Designing an antibody Fv against a plasmid stabilization system protein

The target was a plasmid stabilization system protein from Hyphomicrobiales, or possibly one domain of it.

Target sequence: MKYTVLFSDDAEEDVAELLEYLVPAAGEKVAKRYVDRLIDYCYSFETFPERGVFSNKRPGLRLVGYRRKATIAFQVKGDVVVIARIFHRGRNIDFGDASSDLD

Its site combined helices, bearing both acidic and hydrophobic side chains, with a neighboring strand near the N-terminus. The binder was an antibody Fv.

Starting design: VH: QVQLVQSGAEVKKPGASVKVSCKASGYNITFYGMNWMRQAPGQGLEWMGWINAYYDATTYADKFQGRVTFTLDTSISTAYMELSRLRSDDTAVYYCARTPLFNIYSSGVSRIWGQGTLVTVSS VL: DVVMTQSPLSLPVTLGQPASISCRSSQSLVNDKGTNFLHWYLQKPGQSPQLLIYLASNRASGVPDRFSGSGSGTDFTLKISRVEAEDVGVYYCMQTIQSPPTFGQGTKLEIK

Computed backbone of the complex, before any changes:
Amino acid sequence: MKYTVLFSDDAEEDVAELLEYLVPAAGEKVAKRYVDRLIDYCYSFETFPERGVFSNKRPGLRLVGYRRKATIAFQVKGDVVVIARIFHRGRNIDFGDASSDLD
Amino acid sequence: QVQLVQSGAEVKKPGASVKVSCKASGYNITFYGMNWMRQAPGQGLEWMGWINAYYDATTYADKFQGRVTFTLDTSISTAYMELSRLRSDDTAVYYCARTPLFNIYSSGVSRIWGQGTLVTVSS
Amino acid sequence: DVVMTQSPLSLPVTLGQPASISCRSSQSLVNDKGTNFLHWYLQKPGQSPQLLIYLASNRASGVPDRFSGSGSGTDFTLKISRVEAEDVGVYYCMQTIQSPPTFGQGTKLEIK
């Protein structure tokens, strides 16, 4: 059973903002490698997408950590997984007091 | 706040070239792809090709291969499309449109479009 | 190239009534995972195209839920449950299963 993994506009913008942060900090090559691996991890949700914890701030929204530095917010809708947001460690999760400890 | 603002309308003679600019604001053009489309008066849309600085990739539709060139000037956040050896049937509105960053299922699909640039080729 | 054929080409509709637009492709738009690479755009008068539906049935951000897409393989439908005045324009289907991406010839929706 495989799901189609899609990124929302907000999630794509989150990744672009992450690149803007990472390129000056680590150089373009390192930043792109990190982001590419993060995106590959998101695409791994095509199998076994029912992972992480449910956010109590939005119905059906799941949260899962990535390398203790990012939180991926996503929903499973039928045979589609929608990546809703990608929050990086240097940024608070916008769902109230939710922390980046989720893994 | 993401915007693509294109250069103004142009009138050209057959055999000339045109270079349409597409200035991006609100995002970094090196992280996204850019489609170029055109629409002849009263007609549908036609894909001309795509450039993506993130993957260092450029693809031209076969119909335009050898006549079109896509470039980026990242210092001024501007994409360019240059079409050479213009013919009267190149009269169209030309659009730039941003593609998704990395979405393999919606690559080539654009949500952010420039306002269009009318190029008129008259003999 | 994949040829995209829309019907009808002209669609006069009474405000508040449903509308349906068909798109047929010369080749299958479904991949081996069951994903349909068919998208719908609306070009309102004097505007650039705007994305309505991607991958056959997913509404783009900000698109009202009265718009829905369905279909698979070679036959696709865009439905508007209740047409509003702001829905006037030309609707295009587009495939991205093969390069070059290709568009249907358009369906002009107008209020009668």

Binder residues are marked HC (heavy chain) or LC (light chain) and numbered sequentially along each chain; residues without a chain label belong to the target. Every structure and binding outcome here came from computation, not experiment. Each variant was made from, and compared with, the baseline, meaning the best design up to that point.

Variant 1. HC F31Y with LC N58T ranked far better than the start. In CDR-H1, HC F31 had rested against L19, E20 and V23, whereas tyrosine covered A16, L19 and E20. Its hydroxyl may have suited this partly polar helix face. In CDR-H3, HC N103 gained a hydrogen bond to the F7 backbone and HC P100 met E12, while HC L101 let go of E12 and V15. The LC change removed only glancing contacts with L6 and V80. Their effects could not be separated, and both entered the baseline.

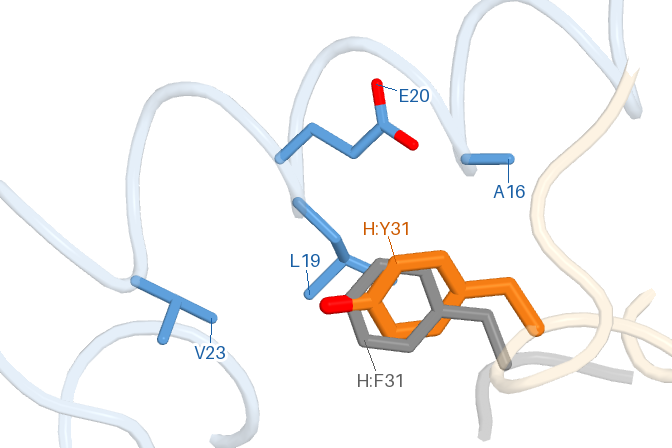
HC F31Y beside A16, L19, E20 and V23, with the old side chain gray, the new one orange and target residues blue. Dashes in these pictures mark polar contacts in a single prediction; some don't hold up in repeat predictions, and the text doesn't count them.

Variant 2. HC Y31I with LC S61T came out far behind in the prediction. Isoleucine reached the same three residues as tyrosine, and LC position 61 stayed clear of the target. However, HC P100 and HC N103 lost contacts with E12, and HC F102 left L19, although other hydrogen bonds formed. A branched side chain in place of the flat ring may have altered how the loops sat.

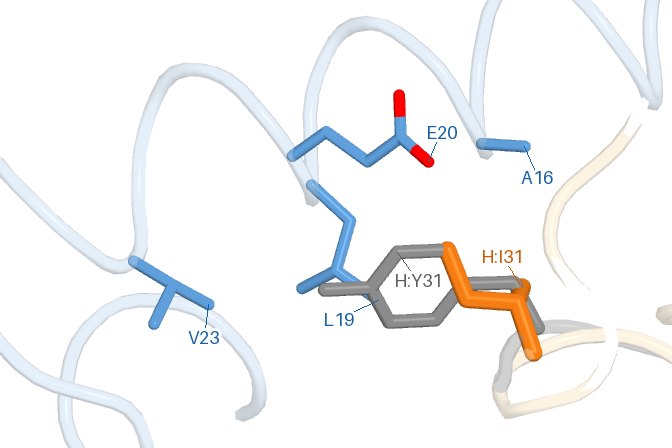
HC Y31I with target residues A16, L19, E20 and V23.

Variant 3. HC N103Y with LC S61T was expected to be a much weaker binder. The asparagine had lain against F7 and hydrogen-bonded to its backbone, while its own backbone bonded to E12. No reliable bound structure emerged, so the new contacts were unknown. Tyrosine was plausibly too bulky to replace a small amide so close to the target's main chain.

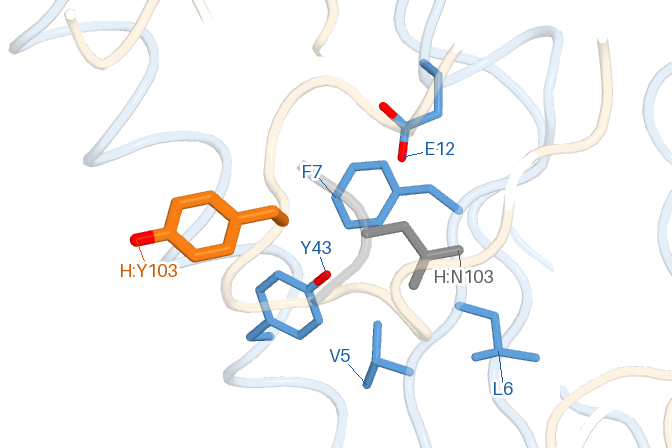
HC N103Y laid onto the baseline pose, near F7, E12 and Y43.

Variant 4. HC Y54K/N103S ranked far worse, and its position on the target was uncertain. In CDR-H2, HC Y54 had contacted L19 and K32 and formed hydrogen bonds with K32 and D36. Lysine removed the ring and would have brought a like charge near K32, while serine may have been too short to reach the F7 backbone. Either change could have been responsible.

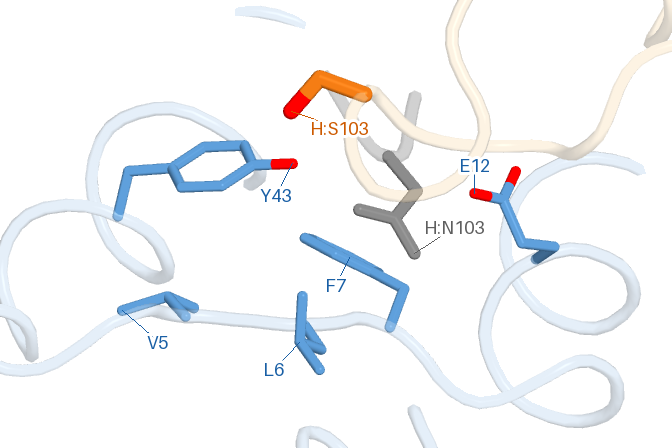
HC N103S superimposed on the baseline pose, with F7, E12 and Y43.

Variant 5. HC Y32I/R111N ranked about level with the baseline and was not kept. HC Y32 had only grazed E12, E13 and A16, and isoleucine made no lasting contact. At HC position 111, a hydrogen bond to D9 replaced the salt bridge. A new salt bridge from HC R98 to E13 and added contacts by HC Y54 may have offset this exchange and the reduced packing of HC Y31.

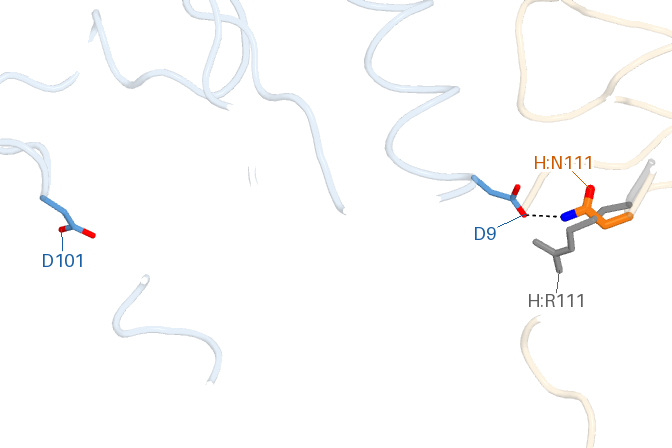
HC R111N with target residues D9 and D101.

Variant 6. HC I104L/R111N was predicted to diminish binding sharply. Leucine preserved isoleucine's packing and backbone hydrogen bond with Y43, but HC N111 now scarcely reached D9, and HC P100 and HC N103 lost contacts with E12. Because HC R111N had been tolerated in variant 5, suspicion fell on leucine, whose different branching may have reshaped CDR-H3.

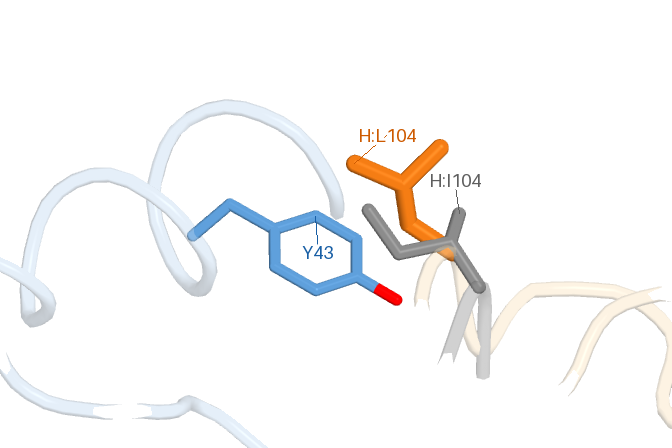
HC I104L beside the target's Y43.

Variant 7. With HC N103Q and LC R59L, the design ranked far worse. LC position 59 made no stable contact before or after. Glutamine held none of asparagine's contacts with F7 and E12, and neighboring HC F102 lost its backbone hydrogen bond to Y43. One extra methylene probably put the amide out of register with the strand.

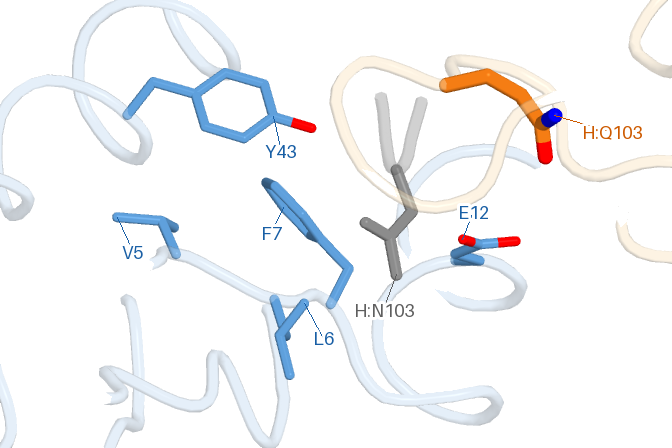
HC N103Q near V5, L6, F7, E12 and Y43.

Variant 8. HC Y105M with LC Y54R fell far behind in the prediction. The HC tyrosine had spanned T4, V5, L6 and Y43, but methionine reached only Y43. In the LC framework, arginine exchanged a faint touch on L6 for a hydrogen bond to the F7 backbone. That bond and new HC L101 contacts apparently could not repay the lost coverage of the strand, though the arginine might itself have been harmful.

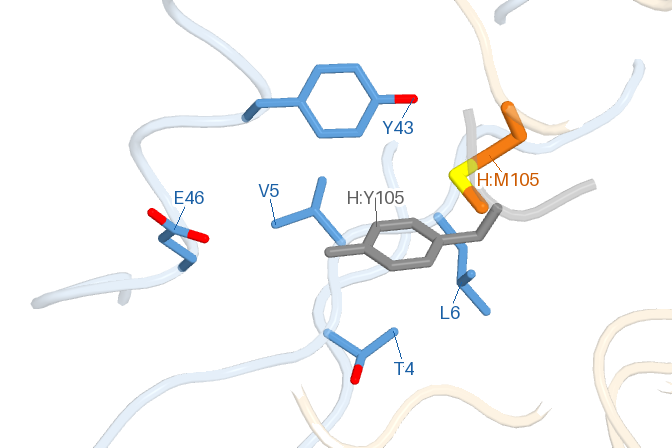
HC Y105M with T4, V5, L6, Y43 and E46.

Variant 9. HC Y31V with LC L55M ranked far worse and could not be placed confidently on the target. Both changes altered packing residues: HC Y31 had covered A16, L19 and E20, and LC L55 had leaned on L6. The result fitted a preference for a ring at HC position 31, as in variant 2, although the more flexible methionine may have contributed.

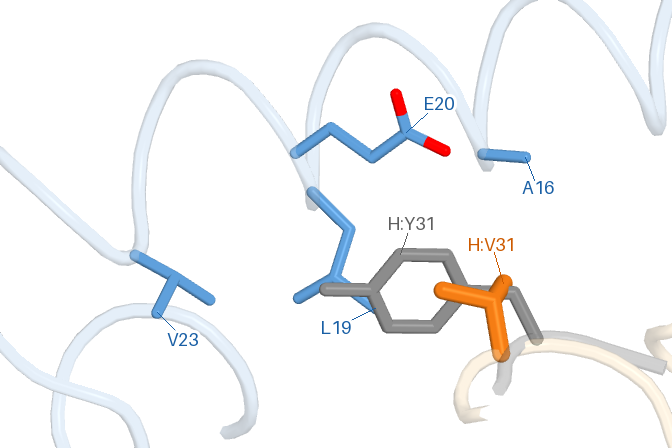
HC Y31V laid onto the baseline pose, beside A16, L19, E20 and V23.

Variant 10. HC I104L with LC S61H was expected to bind much more weakly. Leucine again kept both interactions with Y43, and histidine brushed D9 from a previously idle position. As in variant 6, HC Y31 left A16 and HC N103 lost its backbone bond to E12. The repeated pattern strengthened the inference that leucine disturbed the surrounding interface.

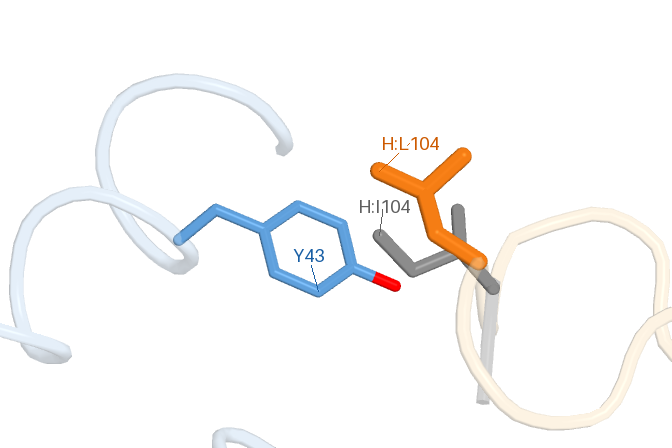
HC I104L shown with target residue Y43.

Variant 11. HC I104P with LC T35V ranked far worse, with no dependable model of the complex. Proline lacks a backbone NH and restricts loop shape, so it may have disrupted the hold of HC position 104 on Y43. Valine also removed the hydroxyl of LC T35, which had lightly touched T4.

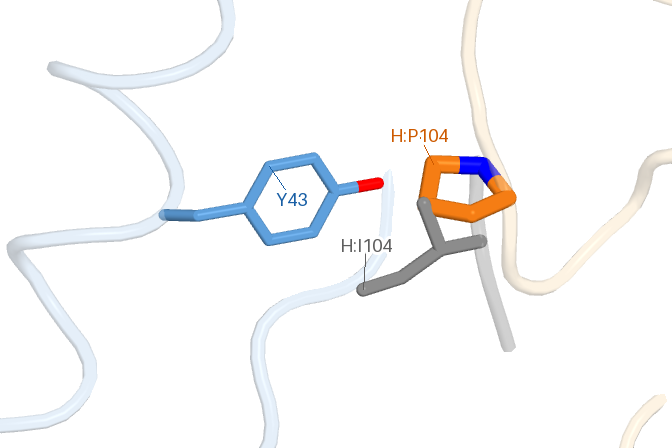
HC I104P superimposed on the baseline pose, next to Y43.

Variant 12. HC Y32W with LC T58R was predicted to boost binding greatly. Where tyrosine had skimmed E12, E13 and A16, tryptophan packed against all three, presumably because its larger ring bridged the gap. LC R58 reached L6, which threonine had not, probably using its long aliphatic stem. HC R98 also gained a salt bridge to E13, and HC N103 now bonded to E12 through its side chain instead of its backbone. Both changes joined the baseline, with their individual shares unknown.

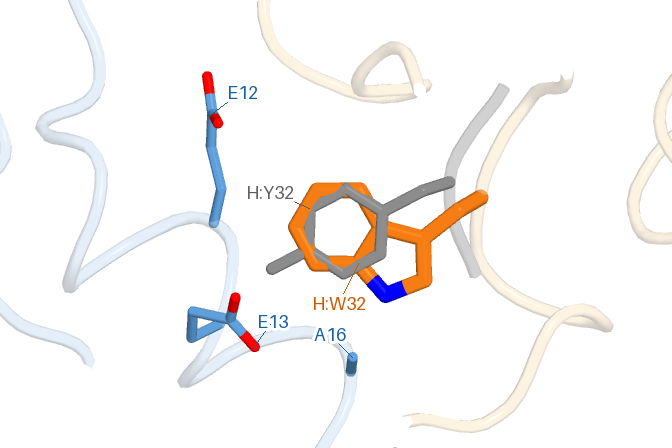
HC Y32W with target residues E12, E13 and A16.

Variant 13. HC S106V with LC K33N came out ahead in the prediction, and both changes were carried forward. Valine, like serine, made only marginal contact with E12. In CDR-L1, asparagine gave up lysine's salt bridge with E46 and settled against K2, while HC Y105 lost contact with V5. These contacts did not readily explain the gain.

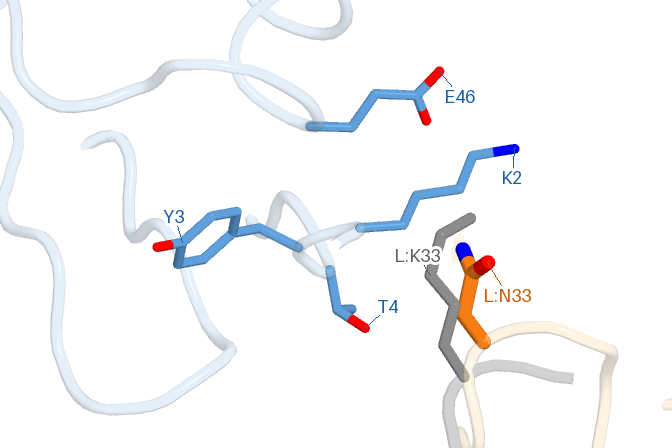
LC K33N near K2, Y3, T4 and E46.

Variant 14. HC F102T/N103Q ranked far worse. Phenylalanine had occupied the hydrophobic patch of V15, L19 and I39. In a shifted pose, threonine kept only I39 of these and turned toward F7 and E12, while glutamine traded F7 and E12 for a hydrogen bond to Y43. The new contacts seemed a poor substitute for a buried ring and a bond to the strand.

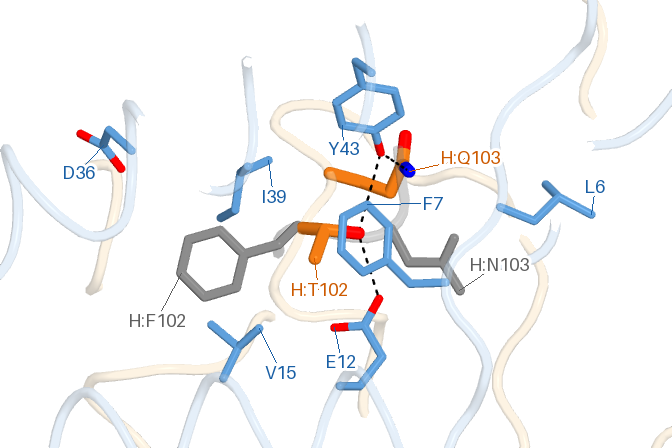
HC F102T/N103Q among F7, E12, V15, I39 and Y43.

Variant 15. HC Y55F with LC N33K left predicted binding essentially unchanged, and the baseline stood. Phenylalanine lost tyrosine's slight contact with D36, and lysine left K2 to restore the E46 salt bridge. This reversal hinted that HC S106V had mattered in variant 13, although HC Y55F could have masked a cost.

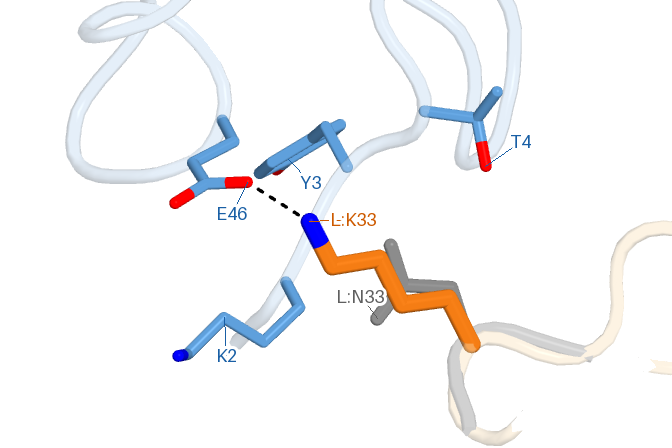
LC N33K with K2, Y3, T4 and E46.

The best design was variant 13, which ranked far better than the start and had a confidently predicted interface. Relative to the start, it carried HC F31Y/Y32W/S106V and LC K33N/N58R.

Final design: VH: QVQLVQSGAEVKKPGASVKVSCKASGYNITYWGMNWMRQAPGQGLEWMGWINAYYDATTYADKFQGRVTFTLDTSISTAYMELSRLRSDDTAVYYCARTPLFNIYVSGVSRIWGQGTLVTVSS VL: DVVMTQSPLSLPVTLGQPASISCRSSQSLVNDNGTNFLHWYLQKPGQSPQLLIYLASRRASGVPDRFSGSGSGTDFTLKISRVEAEDVGVYYCMQTIQSPPTFGQGTKLEIK

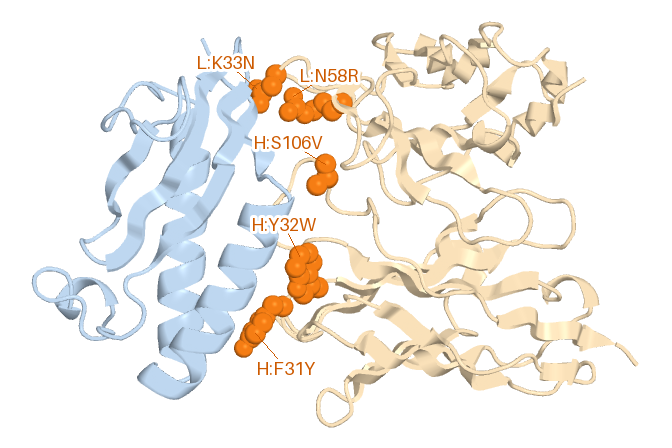
The final complex, with the target pale blue, the binder pale orange and side chains that differ from the start as orange spheres.

Against this target, the predictions favored aromatic rings over the helices: HC Y31 on A16, L19 and E20, HC W32 on E12, E13 and A16, HC Y54 on L19, K32 and D36, and HC F102 on the hydrophobic patch. In CDR-H3 they also favored the short amide of HC N103 between F7 and E12, and beta-branched HC I104 on Y43. The strand was best covered by the ring of HC Y105, joined at L6 by LC L55 and LC R58. HC R98, HC R111 and HC N28 supplied charged or polar partners for acidic E13, D9 and E20, respectively.

The predictions argued against replacing the rings at HC positions 31, 54, 102 and 105 with nonaromatic side chains, resizing HC N103, or putting leucine or proline at HC position 104, although each was tested alongside another change. Salt bridges to D9 and E46 appeared more dispensable than close packing and well-placed hydrogen bonds.